Researcher: The target is the inhibitor of vertebrate lysozyme (Ivy) from Vogesella: MYKSWMAGLLLALLAAGAQAAEKHGAMQALQCKQQAQCAYFTDVYTADRGFRSAVQSAFRGSGGKAPAWVSNGVSTPLIPLKAGREDYLRGWVCEPHNCPHQLLVLYAPKRQQLVARYMRPDGKLVWLGRPNPRQKALLQDETDAASPLNGKLGDSTPLPLVLP

The starting design is a 91-residue minibinder: SHTTRTRKEYTIPPGKSVDIKINDNLRIRITNDPKKGYKVEVKENGDKWDFYVPRGGKVRINAEDGTKIDIQASKDTNEVEVEIEQDDDDD

Computed backbone of the complex, before any changes:
């Protein structure tokens, strides 16, 4: 009886608050159905403290510091994907003027846990957050059309000189 | 005071290159190869750089002046669509 109208009131208040405060929240980003509608890495990083802190902690765990360009670099959307029983967001960001300097993340919003594939300016690969073999595979998957690595995103290799 | 935003859209047909001068300090060129993806060449404050986006990929460039450049390939039409949003804070 009172549960019906109180549930409706509670849902309305929570929905209004969520829309006003967390437009680009990581949990909301999991609801994306199409790449065209998915939130950008840099927008979620700016808006979601959990995601931002997870990235920063992953760098600190390796003895480093998250580069400044993570907040405003060249950014893909965060694309939802499910692996086993985990819901992940996968996304990529690179340093402007130096896109081989890049970060590819796999973030589990429900656990606020992040693993990543980081390419240093010297071209050396660093694994952040101790990804397991499945997570490493997801961070190296060049065959998935939704993967940021499909076709070597961020590679400065020129297109062929002669087009058909 | 208020902030105004200008929003411009461009479409790059399959197999074409299009140059877009966004402002005096920002220009991009997009070369659309619908089989491989698209190349984005950026000239920003006198510096040139580029990157490659795989087929069907979507990226945003957050330019130094605050301009946002959204680029997305359509698998249905093989076109690359560009949306440019600038803040115009001269008031």
């Amino acid at each position: 009886m009172y549960k019906s109208w109180m549930a409706g009131l509670l849902l309305a208040l929570l929905a209004a608050g969520a829309q006003a405060a967390e437009k680009h929240g990581a949990m909301q980003a999991l609801q994306c159905k199409q790449q065209a509608q998915c939130a950008y890495f840099t927008d979620v990083y700016t808006a979601d403290r959990g995601f931002r802190s997870a990235v920063q902690s992953a760098f600190r765990g390796s003895g480093g510091k998250a580069p400044a360009w993570v907040s405003n670099g060249v950014s893909t959307p965060l694309i939802p994907l499910k692996a086993g029983r985990e819901d992940y967001l996968r996304g990529w960001v690179c340093e402007p003027h130096n896109c081989p300097h890049q970060l590819l993340v796999l973030y589990a919003p429900k656990r606020q846990q992040l693993v990543a594939r980081y390419m240093r300016p010297d071209g050396k690969l660093v694994w952040l957050g101790r990804p397991n073999p499945r997570q490493k595979a997801l961070l190296q998957d060049e065959t998935d059309a939704a993967s940021p690595l499909n076709g070597k995103l961020g590679d400065s290799t020129p297109l062929p000189l002669v087009l058909p | 005071s208020h902030t105004t935003r200008t929003r411009k859209e461009y479409t790059i047909p399959p197999g074409k290159s299009v140059d877009i001068k966004i402002n005096d300090n920002l220009r991009i060129r997009i070369t659309n190869d619908p089989k491989k993806g698209y190349k984005v060449e950026v000239k920003e404050n006198g510096d040139k750089w580029d990157f490659y986006v795989p087929r069907g990929g979507k990226v945003r460039i957050n330019a130094e002046d605050g301009t946002k450049i959204d680029i997305q390939a359509s698998k249905d039409t093989n076109e690359v669509e560009v949306e440019i949003e600038q803040d115009d804070d001269d008031d």

How does it sit?

Modeller: All structures and outcomes here are computed predictions, unverified by measurement. The binder docks mainly through strands 5 and 6. Its W49 and F51 rest on target V74, with W49 also against H97. Its R60 pairs backbones with target S75 and forms a salt bridge with D43.

Researcher: Consider F51T. Binder F51 packs against target V74, C99 and G154. Does the mutation raise, lower or preserve predicted binding?

Modeller: It lowers it greatly, leaving no reliable pose. Threonine is probably too small and polar to replace the ring on this nonpolar patch.

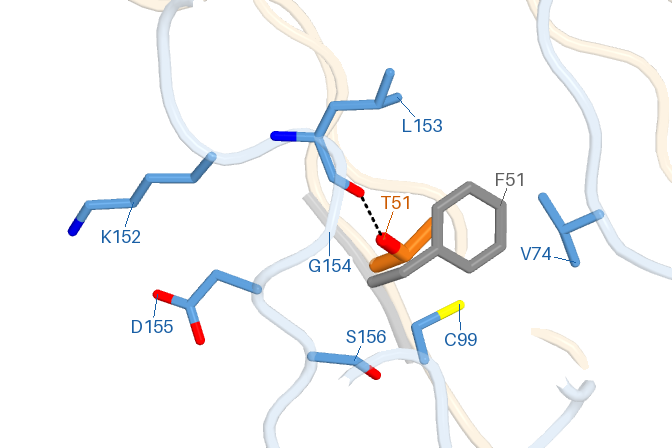
F51T near target V74, C99 and G154, with the old side chain gray, the new one orange and target residues blue. Throughout, dashed lines are the polar contacts of just the one model drawn; the discussion ignores those that don't recur across predictions.

Researcher: Is V59M, in strand 6, predicted to be favourable? The valine only grazes target Y40, V74, S75, T76 and L153.

Modeller: Yes, and this candidate becomes the parent. The pose shifts, and methionine packs against target V74, T76 and W92. Its long, flexible side chain probably fills space that valine cannot reach.

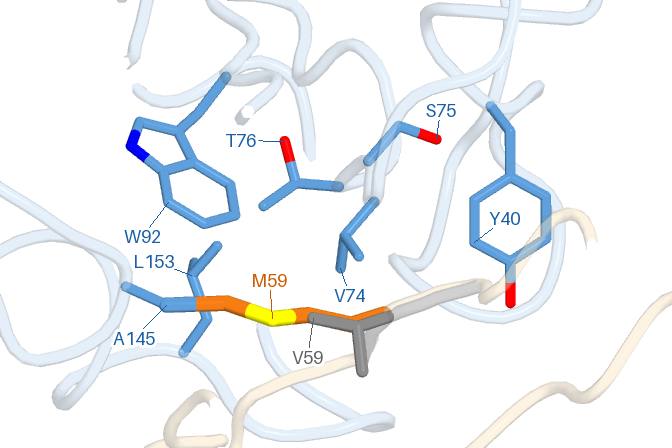
V59M with target V74, T76 and W92.

Researcher: Binder N62 hydrogen-bonds to target T42 and the G73 backbone, and rests on N72. Is N62Y modelled as tighter or looser than the parent?

Modeller: Much looser. Tyrosine keeps only the N72 contact, and the binder moves. The ring seems too bulky for this polar site.

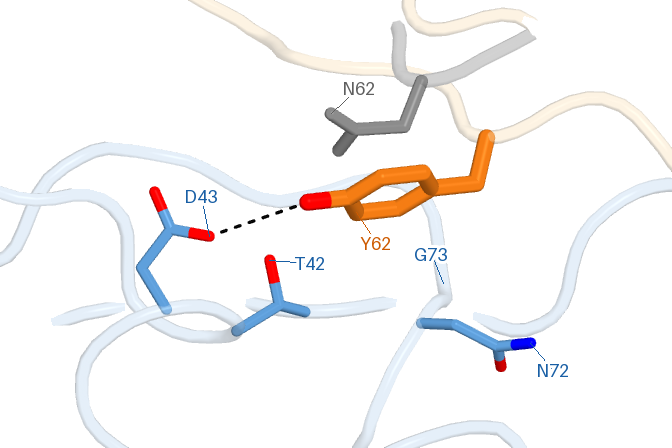
N62Y with target T42, N72 and G73.

Researcher: Binder G57 just brushes target Q35 and L153. What does G57D do to predicted binding?

Modeller: It lowers it. Aspartate hardly touches Q35, and in the shifted pose binder P54 leaves target N150 and G151. There may be little room for a side chain here.

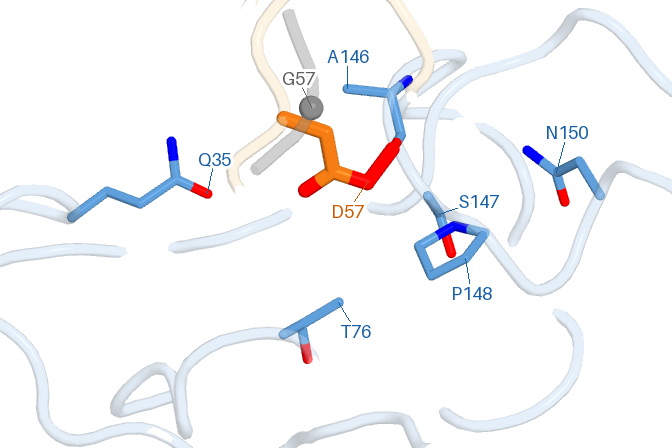
G57D with target Q35, T76 and N150.

Researcher: Would N62H, replacing the asparagine that bonds to target T42 and G73, be favourable?

Modeller: No, the prediction is strongly unfavourable. Histidine keeps the T42 bond and N72 contact, but loses G73, and the pose shifts. Hydrogen-bonding ability alone seems insufficient without the right shape.

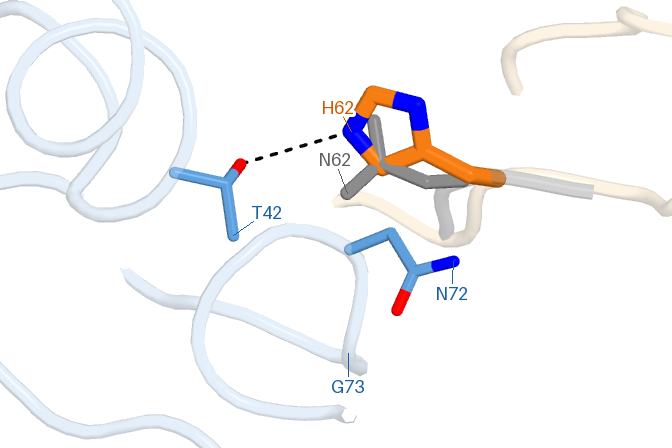
N62H with target T42, N72 and G73.

Researcher: The parent's M59 lies against target V74, T76 and W92. Is M59T tighter or looser?

Modeller: Far looser, by prediction. Threonine only skims the surface and misses W92, while binder N62 loses target T42 and N72. The shorter side chain probably leaves a gap.

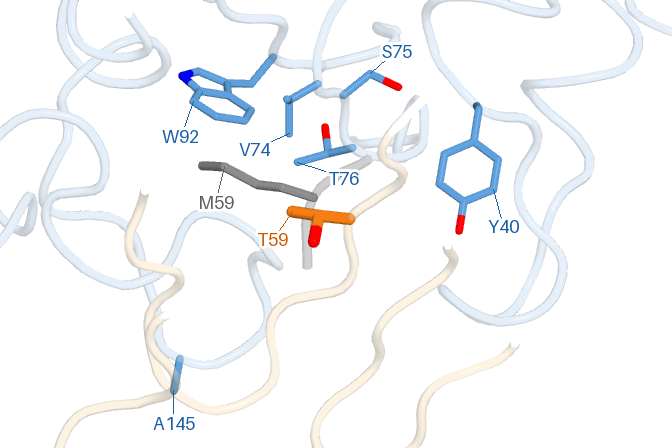
M59T with target V74, T76 and W92.

Researcher: Consider K58I. The lysine packs on target Q35, Y40 and P77 and hydrogen-bonds to the A36 backbone. Does binding rise, fall or hold?

Modeller: It is predicted to fall sharply. Isoleucine packs against all those residues, but cannot make the side-chain hydrogen bond, and the pose moves. Lysine's polar tip probably helps position the strand.

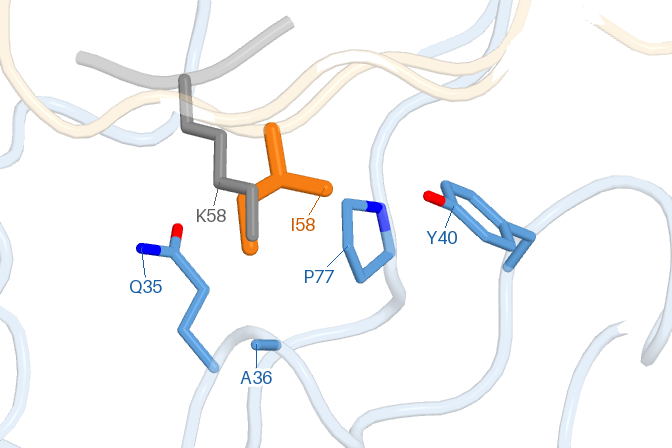
K58I with target Q35, A36, Y40 and P77.

Researcher: In the parent, D50 of strand 5 scarcely touches target C99. Is D50K favourable?

Modeller: No, it is modelled as very unfavourable. Lysine finds no stable partner, the binder shifts, and its F51 loses target C99. The charge reversal may matter, but direct contacts don't explain so large a loss.

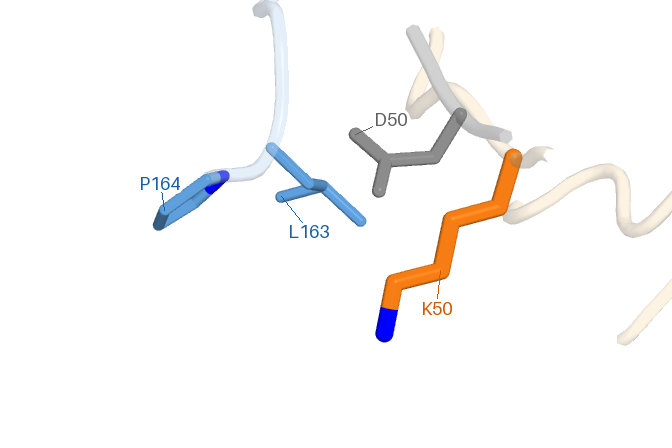
D50K with target L163 and P164.

Researcher: Binder D47, also in strand 5, leans on target H97. Is D47R tighter or looser?

Modeller: Tighter in the prediction, so it becomes the parent, with M59 retained. Arginine also packs on H97, while binder P54 and Q72 lose some contacts. The contacts don't account for the gain, though arginine's reach or charge may help.

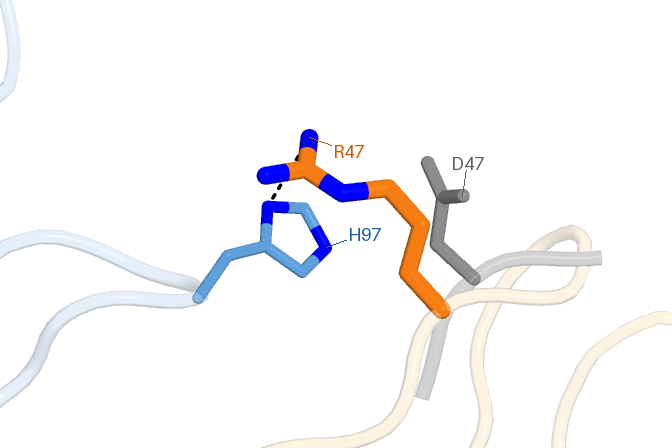
D47R beside target H97.

Researcher: Binder D70, in strand 7, packs on target Y40 and hydrogen-bonds to it. Does D70N raise, lower or preserve binding?

Modeller: It lowers predicted binding, although the packing and hydrogen bond remain. Perhaps a charged carboxylate accepts tyrosine's hydroxyl hydrogen better than a neutral amide does.

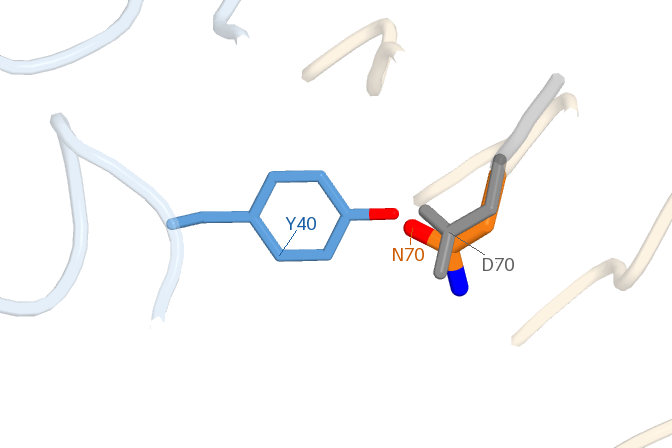
D70N beside target Y40.

Researcher: The binder's loop residue K75 hydrogen-bonds to the backbone of target G151 and, through its own backbone, to D155. Is K75D favourable?

Modeller: No, it is expected to be strongly unfavourable. Aspartate only packs on target G154, the pose shifts, and binder D70 loses its bond to Y40. An acid cannot donate to a backbone carbonyl as lysine can, and D155 may repel it.

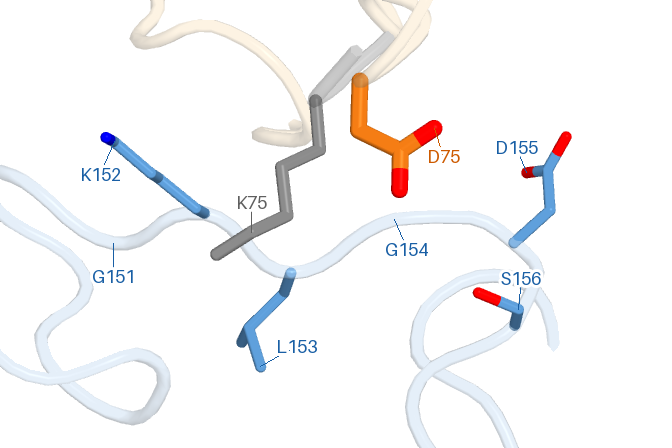
K75D with target G151, G154 and D155.

Researcher: Binder A73, in strand 7, is barely in reach of target D155. Is A73S tighter or looser?

Modeller: The model makes it much looser. Serine has no lasting target contact, and binder D70 again loses its bond to Y40. The effect may be indirect, but its size is unexplained.

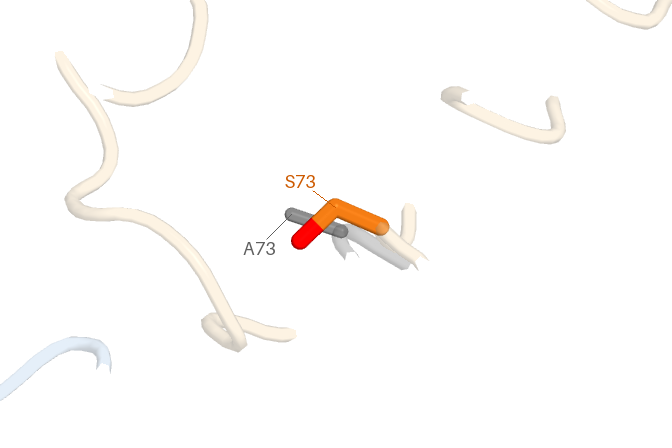
A73S, with no target residue close enough to draw.

Researcher: Consider R47H, where the parent's arginine rests on target H97. Which way does binding go?

Modeller: Down, in the prediction. Histidine still packs on H97, but the pose shifts. Since aspartate touched it too, arginine's length or positive charge may be what counts.

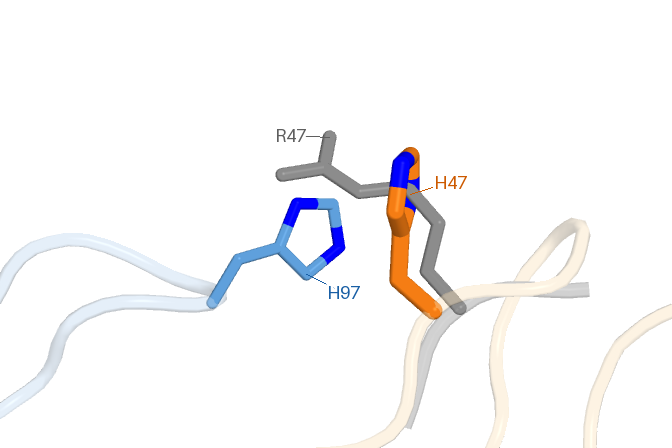
R47H beside target H97.

Researcher: Is K75E favourable, replacing the lysine that bonds to target G151 and D155?

Modeller: No, it is predicted to be unfavourable, though less so than aspartate. Glutamate loses those bonds, but packs on target G154 and hydrogen-bonds to S156, which may partly compensate.

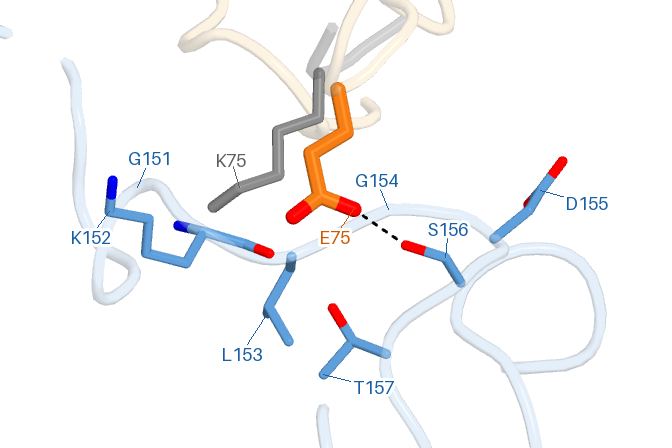
K75E with target G151, G154, D155 and S156.

Researcher: The parent's G57 only grazes target Q35. Is G57H tighter or looser?

Modeller: Considerably looser, as modelled. Histidine adds no real contact, and neighbouring binder K58 loses target P77. As with aspartate, a side chain may crowd the strand or restrict its backbone.

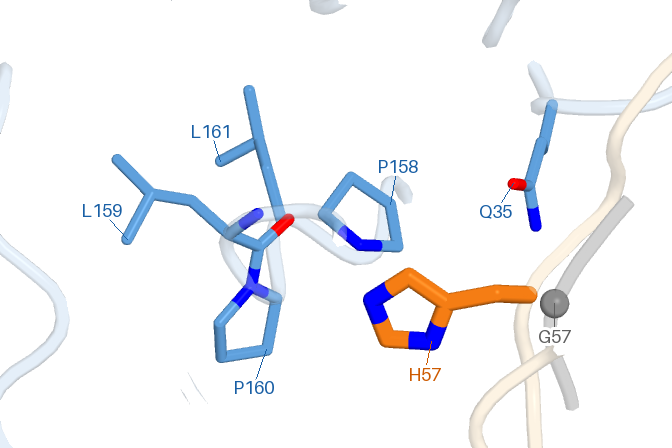
G57H with target Q35 and P158 to L161.

Researcher: M59V restores the starting residue in place of the methionine on target V74, T76 and W92. Does it raise, lower or preserve binding?

Modeller: It lowers predicted binding substantially. The pose shifts, and valine, like threonine, falls short of W92. That suggests length matters as well as nonpolar character.

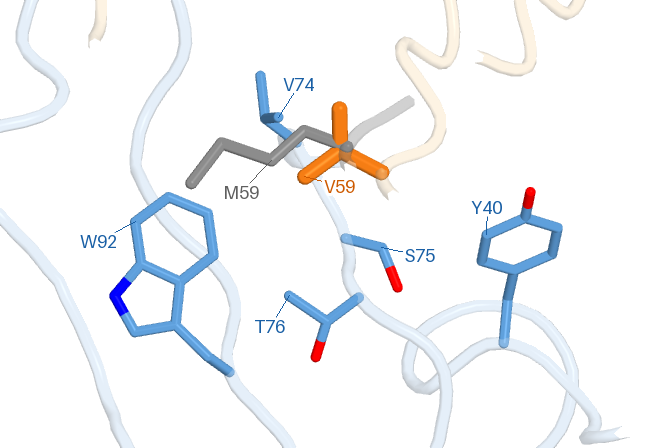
M59V with target V74, T76 and W92.

Researcher: Is N62Q favourable? It lengthens the amide that bonds to target T42 and G73.

Modeller: No, the prediction is unfavourable, though milder than for the rings. Glutamine retains only the N72 contact. Its extra carbon probably misplaces the amide, while its flexibility may make it easier to accommodate.

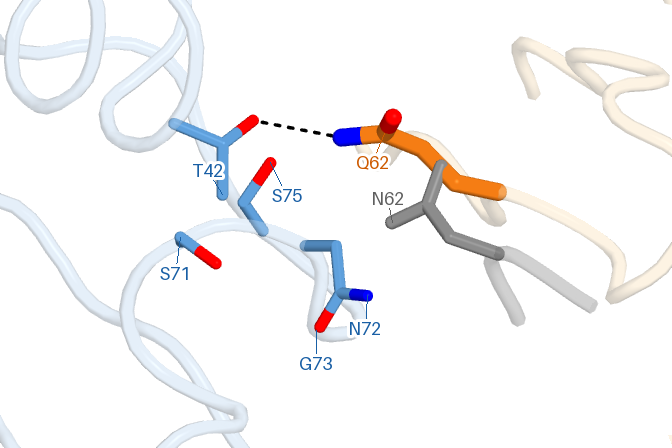
N62Q with target T42, N72 and G73.

Researcher: Which design is best overall?

Modeller: The one carrying V59M and D47R, whose interface is confidently modelled and whose predicted binding is far better than the start's: SHTTRTRKEYTIPPGKSVDIKINDNLRIRITNDPKKGYKVEVKENGRKWDFYVPRGGKMRINAEDGTKIDIQASKDTNEVEVEIEQDDDDD

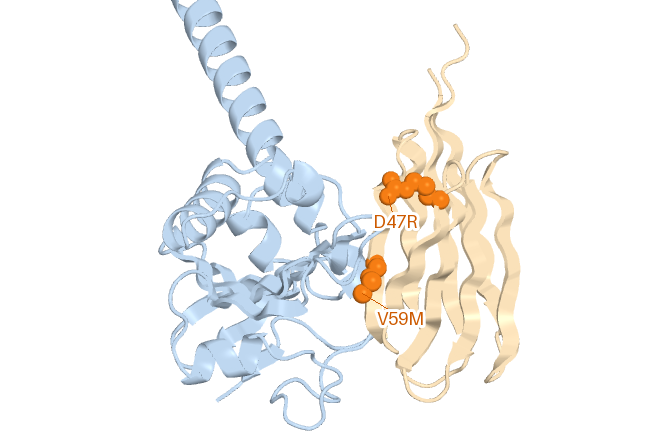
The final complex, with the target pale blue, the binder pale orange and the mutated side chains as orange spheres.

Researcher: What does this target want from a binder?

Modeller: The predictions favour a nonpolar centre, with binder F51's ring on target V74 and C99, and M59's long side chain reaching W92. Binder W49 on target H97 and R60 on S75 and D43 also carry the interface, though neither is varied here.

Around that centre, they favour well-fitted polar groups on the binder: N62 for target T42 and G73, K58 and K75 for the A36 and G151 backbones, D70 for Y40, and R47 beside H97.

They argue against shortening binder residues 51 or 59, enlarging 57 or 62, removing the polar tip at 58, or placing an acid at 75. Binder D50 and A73 also seem best kept, even though they hardly touch the target.